# Mutating a nanobody against an AMP-binding enzyme C-terminal domain

The surface this nanobody covers is a patchwork of loop, strand and helix on its target, an AMP-binding enzyme C-terminal domain-containing protein. All structures and binding outcomes here are computed, not measured.

Target sequence: MEGESKLLLFVVLKQGVFLDSTLVERIKQKVSSELSPRFVPDEVYQVEEIPKTLNGKKLEVPVKRILMGTPLEKAVNIGAVSNPSSLNFFIELAKKRVKSS

Starting nanobody: QVKLEESGGGLVQAGGSLRLSCAASGRTFDLNSMGWFRQTPGKERELVAAILWFSDSTHYADSVKGRFTISRDNAKSTVYLQMNSLKPEDTAVYYCAAREPRLNKDYWGPGTQVTVSS

The predicted pose of the binder on its target:
């Protein structure tokens, strides 16, 4: 039996733009019509910046590991991150999503 | 279900300052962002300032940059708007807003009137 998963989308918006439910619905509709309904994100979060390597590649797998509760030191090599402060959002989000129960 | 309550509005002379507060209560655990909007009669609400919940990232409308500062106190689940160098054009009802991504839900306060006299 496959476990349940959620598709999360993280967006960086222009200064002066607030991510609200109306904008989220427009994003979902565009993804559904231009790609496929199966790629429609379950949750959309506004972030300041996307974590990247020193050569500019997005850190998708390390971010996923952080969100799943992997300790930061094991999830990513901080020295290889060009914008390490961008990780703070995901660390804090992980605390709220990974319940210590 | 999050409840927002604004305070700090009132009447002030042009050039003066006010500090608005927005206290969030209830299930604030999953909020992503909070911010301030304002509305004058007959016009759409416009974004004034926003702050992302877990970072020091702030966003401002061009008309208020350099004059207004948004900040937060996570321990109190409260967001502040420091408004300096106020102009008559800043007169509006100021609304606090918050966003919860899991439910794709926006929360609004009842609003507080700010009136700037010339």
């Amino acid at each position: 039996m496959e476990g349940e998963s959620k598709l999360l989308l993280f967006v960086v918006l222009k200064q002066g733009v607030f991510l609200d439910s109306t904008l989220v619905e427009r994003i979902k509709q565009k993804v559904s019509s231009e790609l496929s309904p199966r790629f429609v994100p379950d949750e959309v979060y506004q972030v300041e910046e996307i974590p990247k390597t020193l050569n500019g590649k997005k850190l998708e797998v390390p971010v996923k590991r952080i969100l799943m509760g992997t300790p930061l030191e094991k999830a990513v090599n901080i020295g290889a991150v060009s914008n390490p402060s961008s990780l703070n959002f995901f660390i804090e989000l992980a605390k709220k999503r990974v319940k210590s129960s | 279900q999050v409840k927002l309550e604004e305070s700090g509005g009132g009447l002030v002379q042009a050039g003066g300052s006010l500090r608005l507060s927005c206290a969030a209560s209830g299930r604030t655990f999953d909020l992503n962002s909070m911010g301030w909007f304002r509305q004058t009669p007959g016009k759409e609400r416009e974004l004034v300032a926003a702050i992302l919940w877990f970072s020091d990232s702030t966003h401002y409308a061009d008309s208020v940059k350099g004059r207004f500062t948004i900040s937060r106190d996570n321990a109190k689940s409260t967001v502040y708007l420091q408004m300096n160098s106020l102009k008559p054009e800043d007169t509006a009802v100021y609304y606090c807003a918050a966003r919860e991504p899991r439910l794709n839900k926006d929360y609004w306060g009842p609003g507080t009137q700010v009136t700037v006299s010339s």

Residues are numbered sequentially along each chain, without an antibody numbering scheme. Mutations are always in the binder, and each trial modifies the running best, initially the starting nanobody.

Trial 1. R99Y replaces a CDR3 arginine that lies against target L19 and D20 and hydrogen-bonds to the backbone of target V44. The mutation likely makes the binder tighter than the running best. Tyrosine gives up the hydrogen bond but covers target L19, D20, S21 and V24, and its broad ring probably suits this partly hydrophobic patch. R99Y is carried forward.

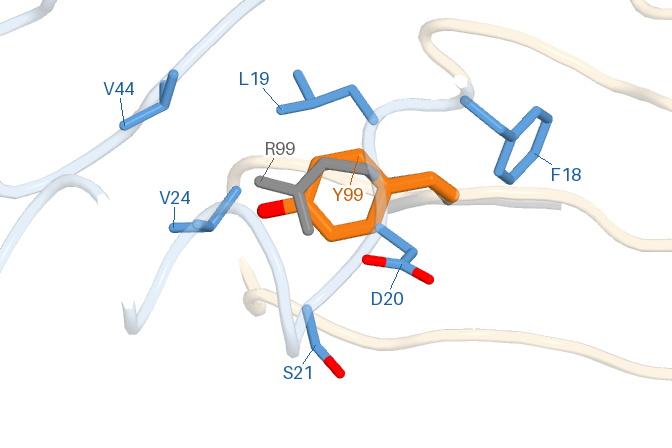
R99Y near target L19, D20, S21, V24 and V44, with the old side chain gray, the new one orange and target residues blue. The close-ups each come from a single predicted structure, whose polar contacts are dashed; the text follows the consensus of the predictions, so the two can differ.

Trial 2. G35R+S57R+Y99R changes a CDR1 glycine grazing target F18, a CDR2 serine against target E48, and the new tyrosine. Carrying these, the binder is predicted to be impaired in binding. R35 meets target F18 and R57 forms a salt bridge with target E48, but R99 covers less, and framework F37 loses target F18. Undoing trial 1 plausibly contributes, though the three effects cannot be separated.

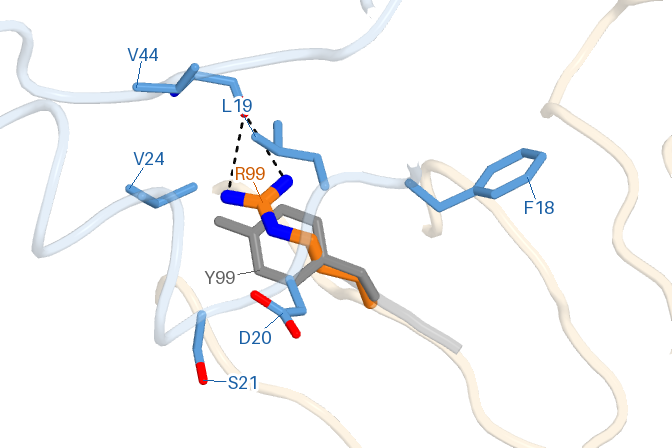
Y99R near target L19, D20, S21, V24 and V44.

Trial 3. S33H alters a CDR1 serine resting on target F18. Introducing it leaves predicted affinity about unchanged. Histidine touches target F18 and L19 and hydrogen-bonds to the latter's backbone, yet these additions bring no evident gain. The running best keeps its serine.

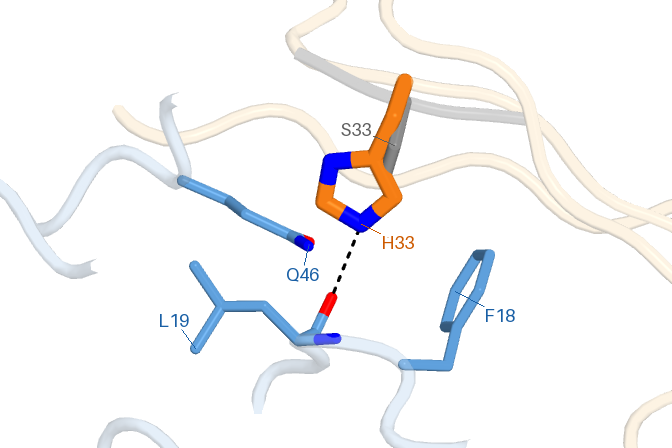
S33H near target F18, L19 and Q46.

Trial 4. F54N removes a CDR2 ring lying against target F89, E92 and K96. This likely makes the binder neither tighter nor looser. Asparagine only brushes target K96, which suggests that the ring's contacts with this helix are worth little.

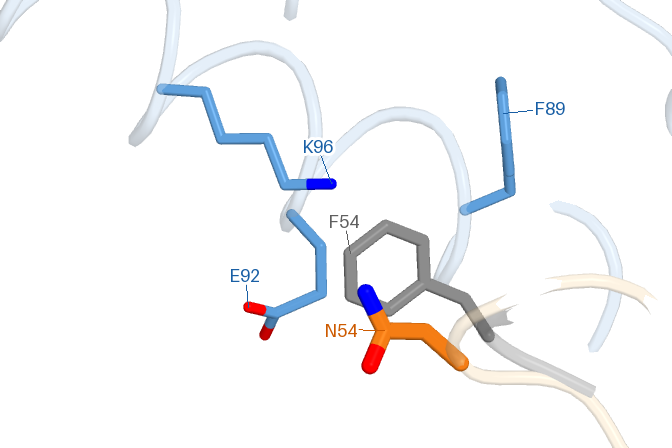
F54N near target F89, E92 and K96.

Trial 5. S33I returns to the serine on target F18. With isoleucine there, predicted binding is severely impaired. The complex has no reliable modelled arrangement, so there are no contacts to read. Since histidine fits, size alone is an unlikely cause; isoleucine's branch at the beta carbon may crowd the nearby backbone.

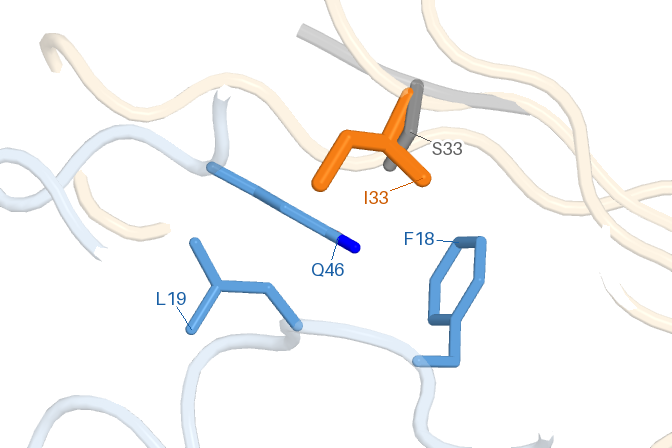
S33I laid onto the earlier design's pose, near target F18, L19 and Q46.

Trial 6. F29L+L52F+D106L changes one residue in each CDR. F29 touches target K96, L52 lies along target Q46, V47 and E48, and D106 hydrogen-bonds to both the side chain and backbone of target S21. Introducing the three decreases predicted affinity. L29 still touches target K96, but F52 misses target V47, and L106 touches only target D20. Leucine's side chain cannot hydrogen-bond, so the lost S21 bonds are one plausible cause.

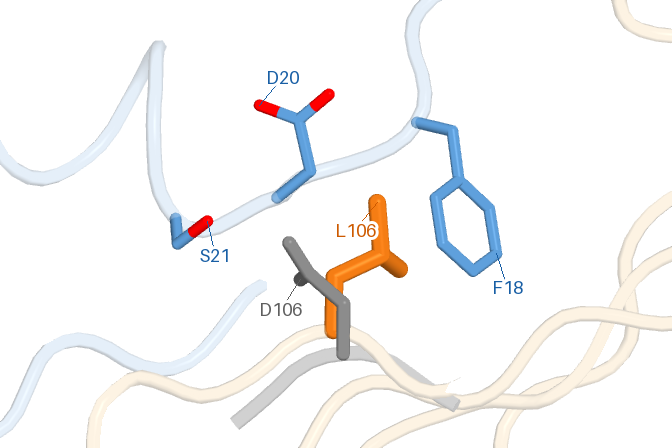
D106L near target F18, D20 and S21.

Trial 7. F29I+R102G changes the phenylalanine on target K96 and a CDR3 arginine that touches target E43 but sits near the like-charged target R97. The pair likely leaves binding about as tight as in the running best. I29 keeps the contact and backbone hydrogen bond with target K96, while G102 hardly reaches target E43. The arginine's attraction and repulsion may roughly cancel.

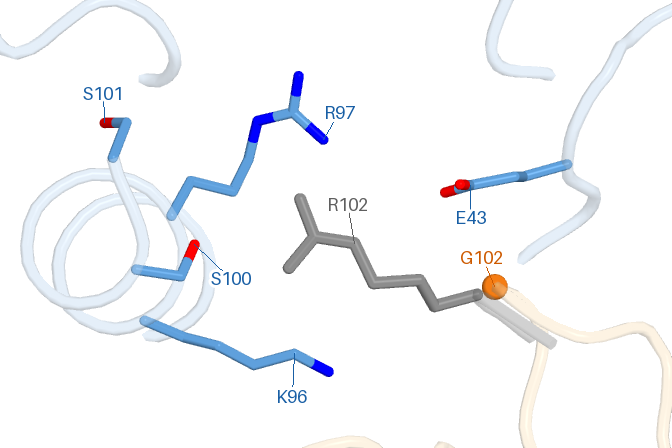
R102G near target E43, K96 and R97.

Trial 8. S33R+R102S replaces the serine on target F18 and the arginine on target E43. Carrying both, the binder is essentially unchanged in predicted binding. R33 stays on target F18 and adds a hydrogen bond to target Q46, while S102 only skims target E43. Position 33 apparently has room for a long side chain that is unbranched at its base.

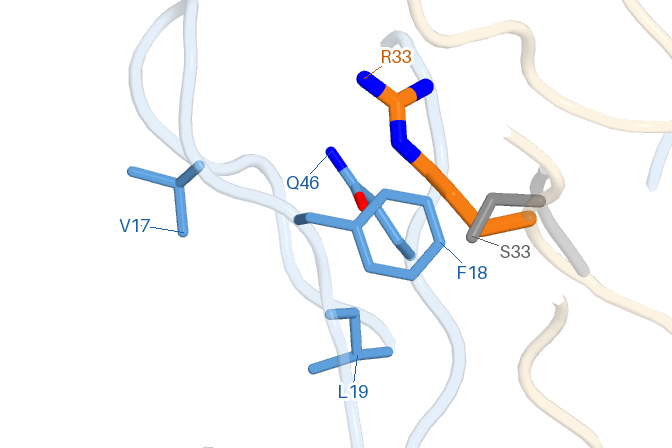
S33R near target F18, L19 and Q46.

Trial 9. S33V puts valine in place of the same serine against target F18. Introducing it sharply decreases predicted affinity. As with isoleucine, no dependable docked structure emerges. Valine is smaller than the tolerated histidine and arginine, which strengthens the inference that beta-branching is the trouble, although hydrophobicity could also matter.

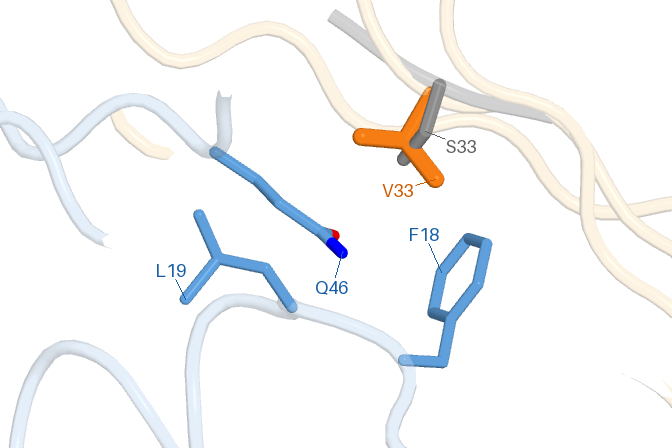
S33V laid onto the earlier design's pose, near target F18, L19 and Q46.

Trial 10. S57R, now alone, changes the serine touching target E48. It likely makes the binder no tighter and no looser. Arginine lies against the glutamate without the salt bridge seen in trial 2. Placing opposite charges side by side need not pay, perhaps because water already satisfies both.

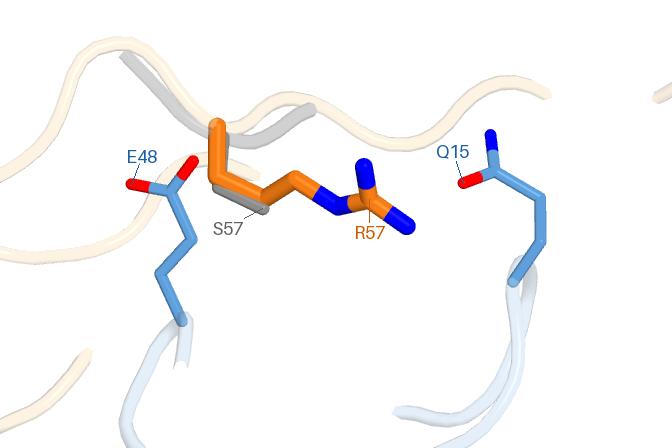
S57R near target Q15 and E48.

Trial 11. F29S shrinks the CDR1 residue that rests on target K96 and hydrogen-bonds to it through the backbone. With serine, the binder's predicted binding is about unchanged. The packing goes but the hydrogen bond stays, so the side chain here seems dispensable.

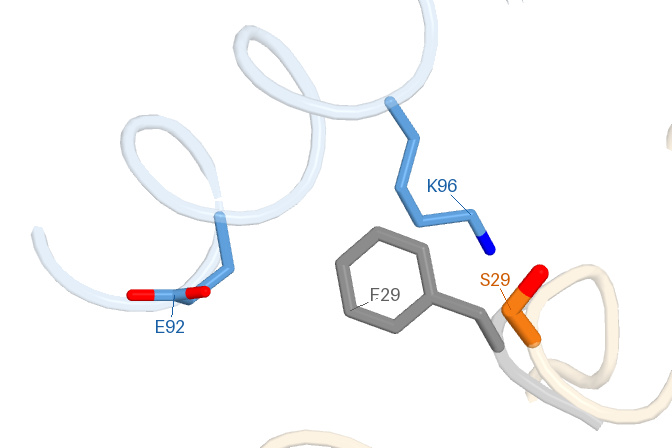
F29S near target E92 and K96.

Trial 12. S57L makes the serine beside target E48 hydrophobic. Introducing it leaves predicted affinity much as it was. Leucine still touches target E48, while binder F54 slips off target F89. Small polar, charged and hydrophobic residues all fare alike at position 57, suggesting that little depends on it.

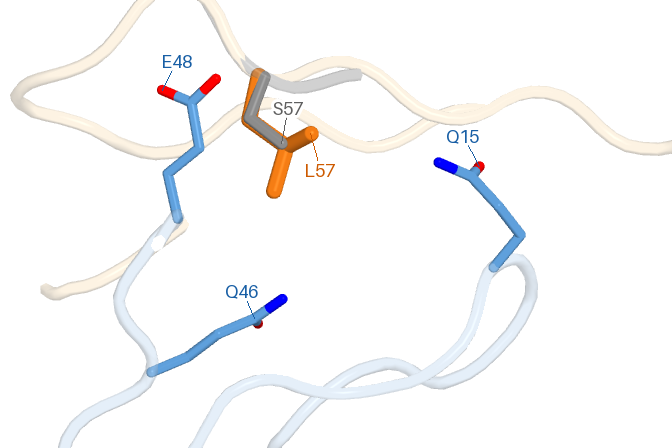
S57L near target Q15, Q46 and E48.

Trial 13. T58Q+D106Q changes a CDR2 threonine that just reaches target Q15 and the aspartate bonded to target S21. The pair likely makes the binder looser than the running best. Q58 has no lasting contact, and Q106 touches target D20 but loses both S21 hydrogen bonds. This echoes trial 6 and suggests that those bonds outweigh the aspartate's repulsion from target D20, though position 106 is never mutated alone.

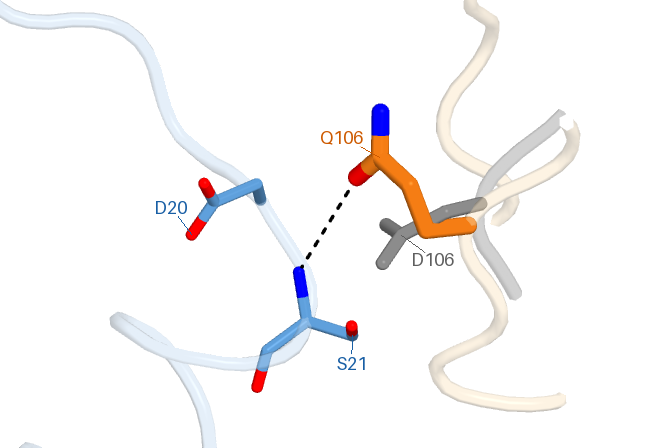
D106Q near target D20 and S21.

Trial 14. L31V shortens a CDR1 leucine that only grazes target K96. Carrying it, the binder is predicted to bind about as before. Valine makes no stable contact with the target, and there was probably little to lose.

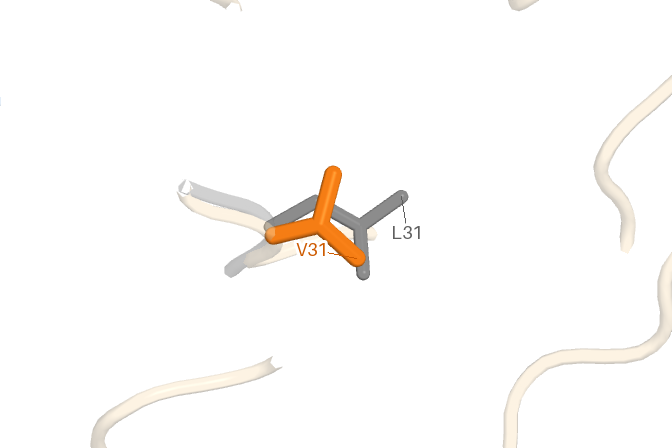
L31V, with no target residue close enough to be drawn.

Trial 15. Y99M replaces the tyrosine spread over target L19, D20, S21 and V24. Introducing it decreases predicted affinity. Methionine touches target F18, D20 and S21 but misses L19 and V24. Like arginine, it is long and flexible, and seems unable to cover the patch as a ring does.

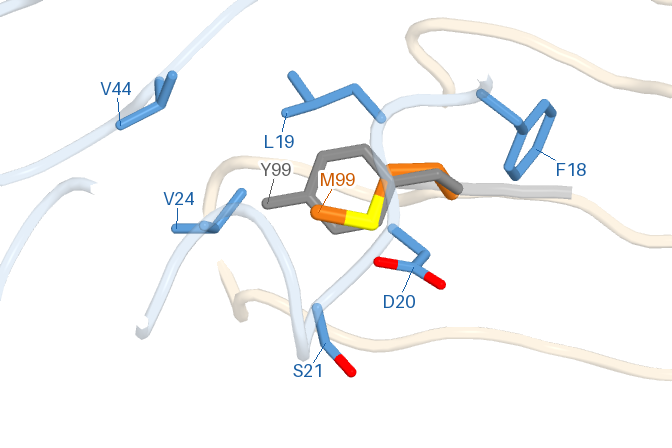
Y99M near target F18, L19, D20, S21 and V24.

Trial 16. D30Y+R102S changes a CDR1 aspartate at the fringe of target K96 and the arginine on target E43. Together they likely make the binder neither tighter nor looser. Y30 settles against target K96, binder F29 gains target K95 and K99, and S102 brushes target E43 and Y45. Extra contact with these flexible lysines appears to be worth little.

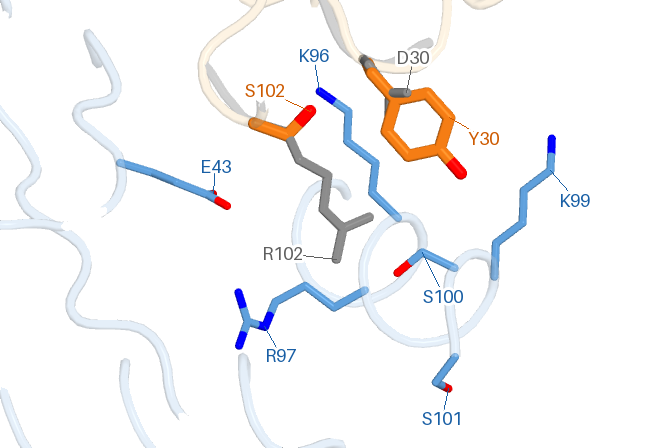
D30Y+R102S near target E43, K96, R97 and K99.

Trial 17. S33H+A50M+F54N changes the serine and a CDR2 alanine, both on target F18, and the ring against target F89, E92 and K96. Carrying these, the binder is improved in predicted binding. H33 again bonds to the backbone of target L19, M50 spans target F18 and Q46, and N54 touches target E92. S33H and F54N each made little difference alone, so methionine may help by filling space beside F18, but the gain could require the combination. All three are carried forward.

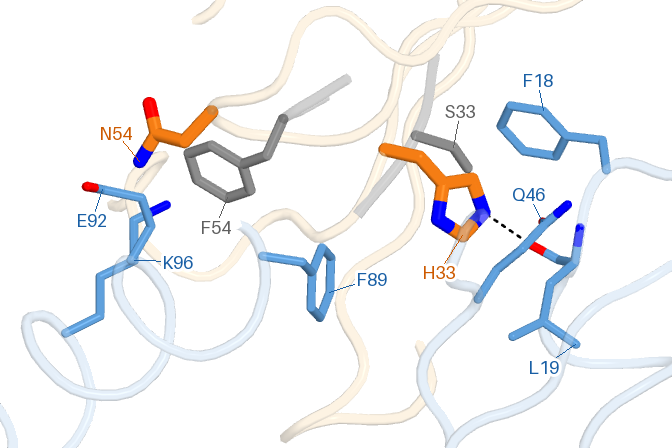
S33H and F54N near target F18, L19, F89, E92 and K96.

Trial 18. W53L+S55T changes two CDR2 residues, a tryptophan in glancing contact with target K96 and a serine with no steady partner. Introducing them increases predicted affinity. L53 has no persistent contact, while T55 rests on target N88 and F89. Threonine's extra methyl group may suit this helix, or losing the bulky tryptophan may let the loop settle. Both are carried forward.

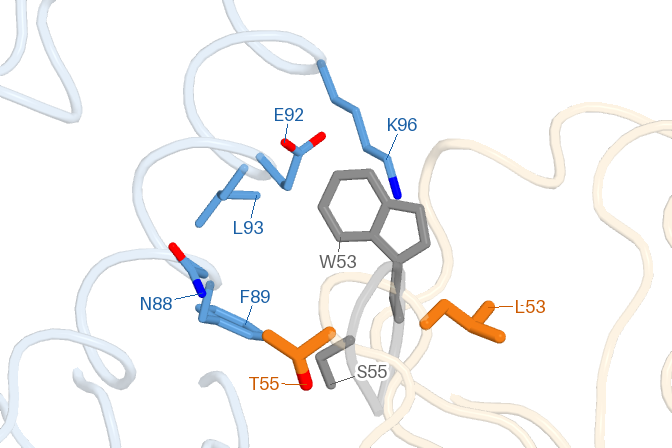
W53L+S55T near target N88, F89, E92 and K96.

The best design overall is that of trial 18, which carries S33H+A50M+W53L+F54N+S55T+R99Y. It is predicted to bind far better than the starting nanobody, and its interface is modelled with confidence.

Final nanobody: QVKLEESGGGLVQAGGSLRLSCAASGRTFDLNHMGWFRQTPGKERELVAMILLNTDSTHYADSVKGRFTISRDNAKSTVYLQMNSLKPEDTAVYYCAAYEPRLNKDYWGPGTQVTVSS

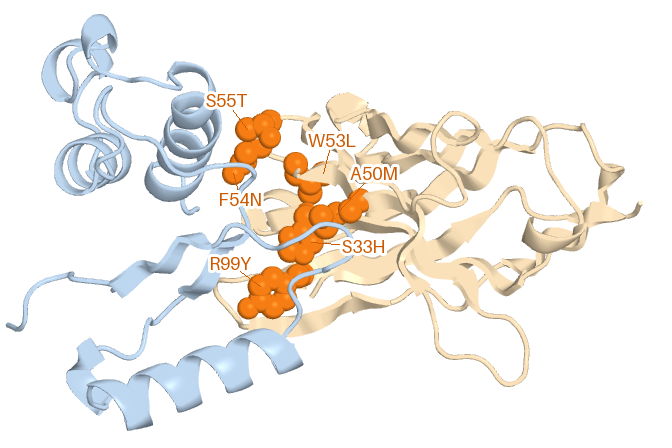
The whole final complex, with the target pale blue, the binder pale orange and side chains that differ from the start as orange spheres.

The predictions favor a binder that wraps the target's F18 to V24 stretch closely. Target F18 is enclosed by binder H33, F37, L47, M50 and A97, a mostly hydrophobic pocket in which the histidine also bonds to the target backbone. Binder position 99 does best with tyrosine, of the residues tried, spanning target L19 to V24. Position 106 appears to need aspartate's hydrogen bonds to target S21. Along target Q46 to E48, the favored design keeps leucine at binder position 52, and near target N88 and F89 it pairs T55 with the trimmed L53 and N54, although these choices are not individually established.

Binder positions 29, 30, 31, 57 and 102 seem permissive, and added charge or bulk around target E48 and K96 brings no clear predicted gain. The predictions argue most strongly against valine or isoleucine at binder position 33, then against arginine or methionine at 99 and, less certainly, against replacing D106.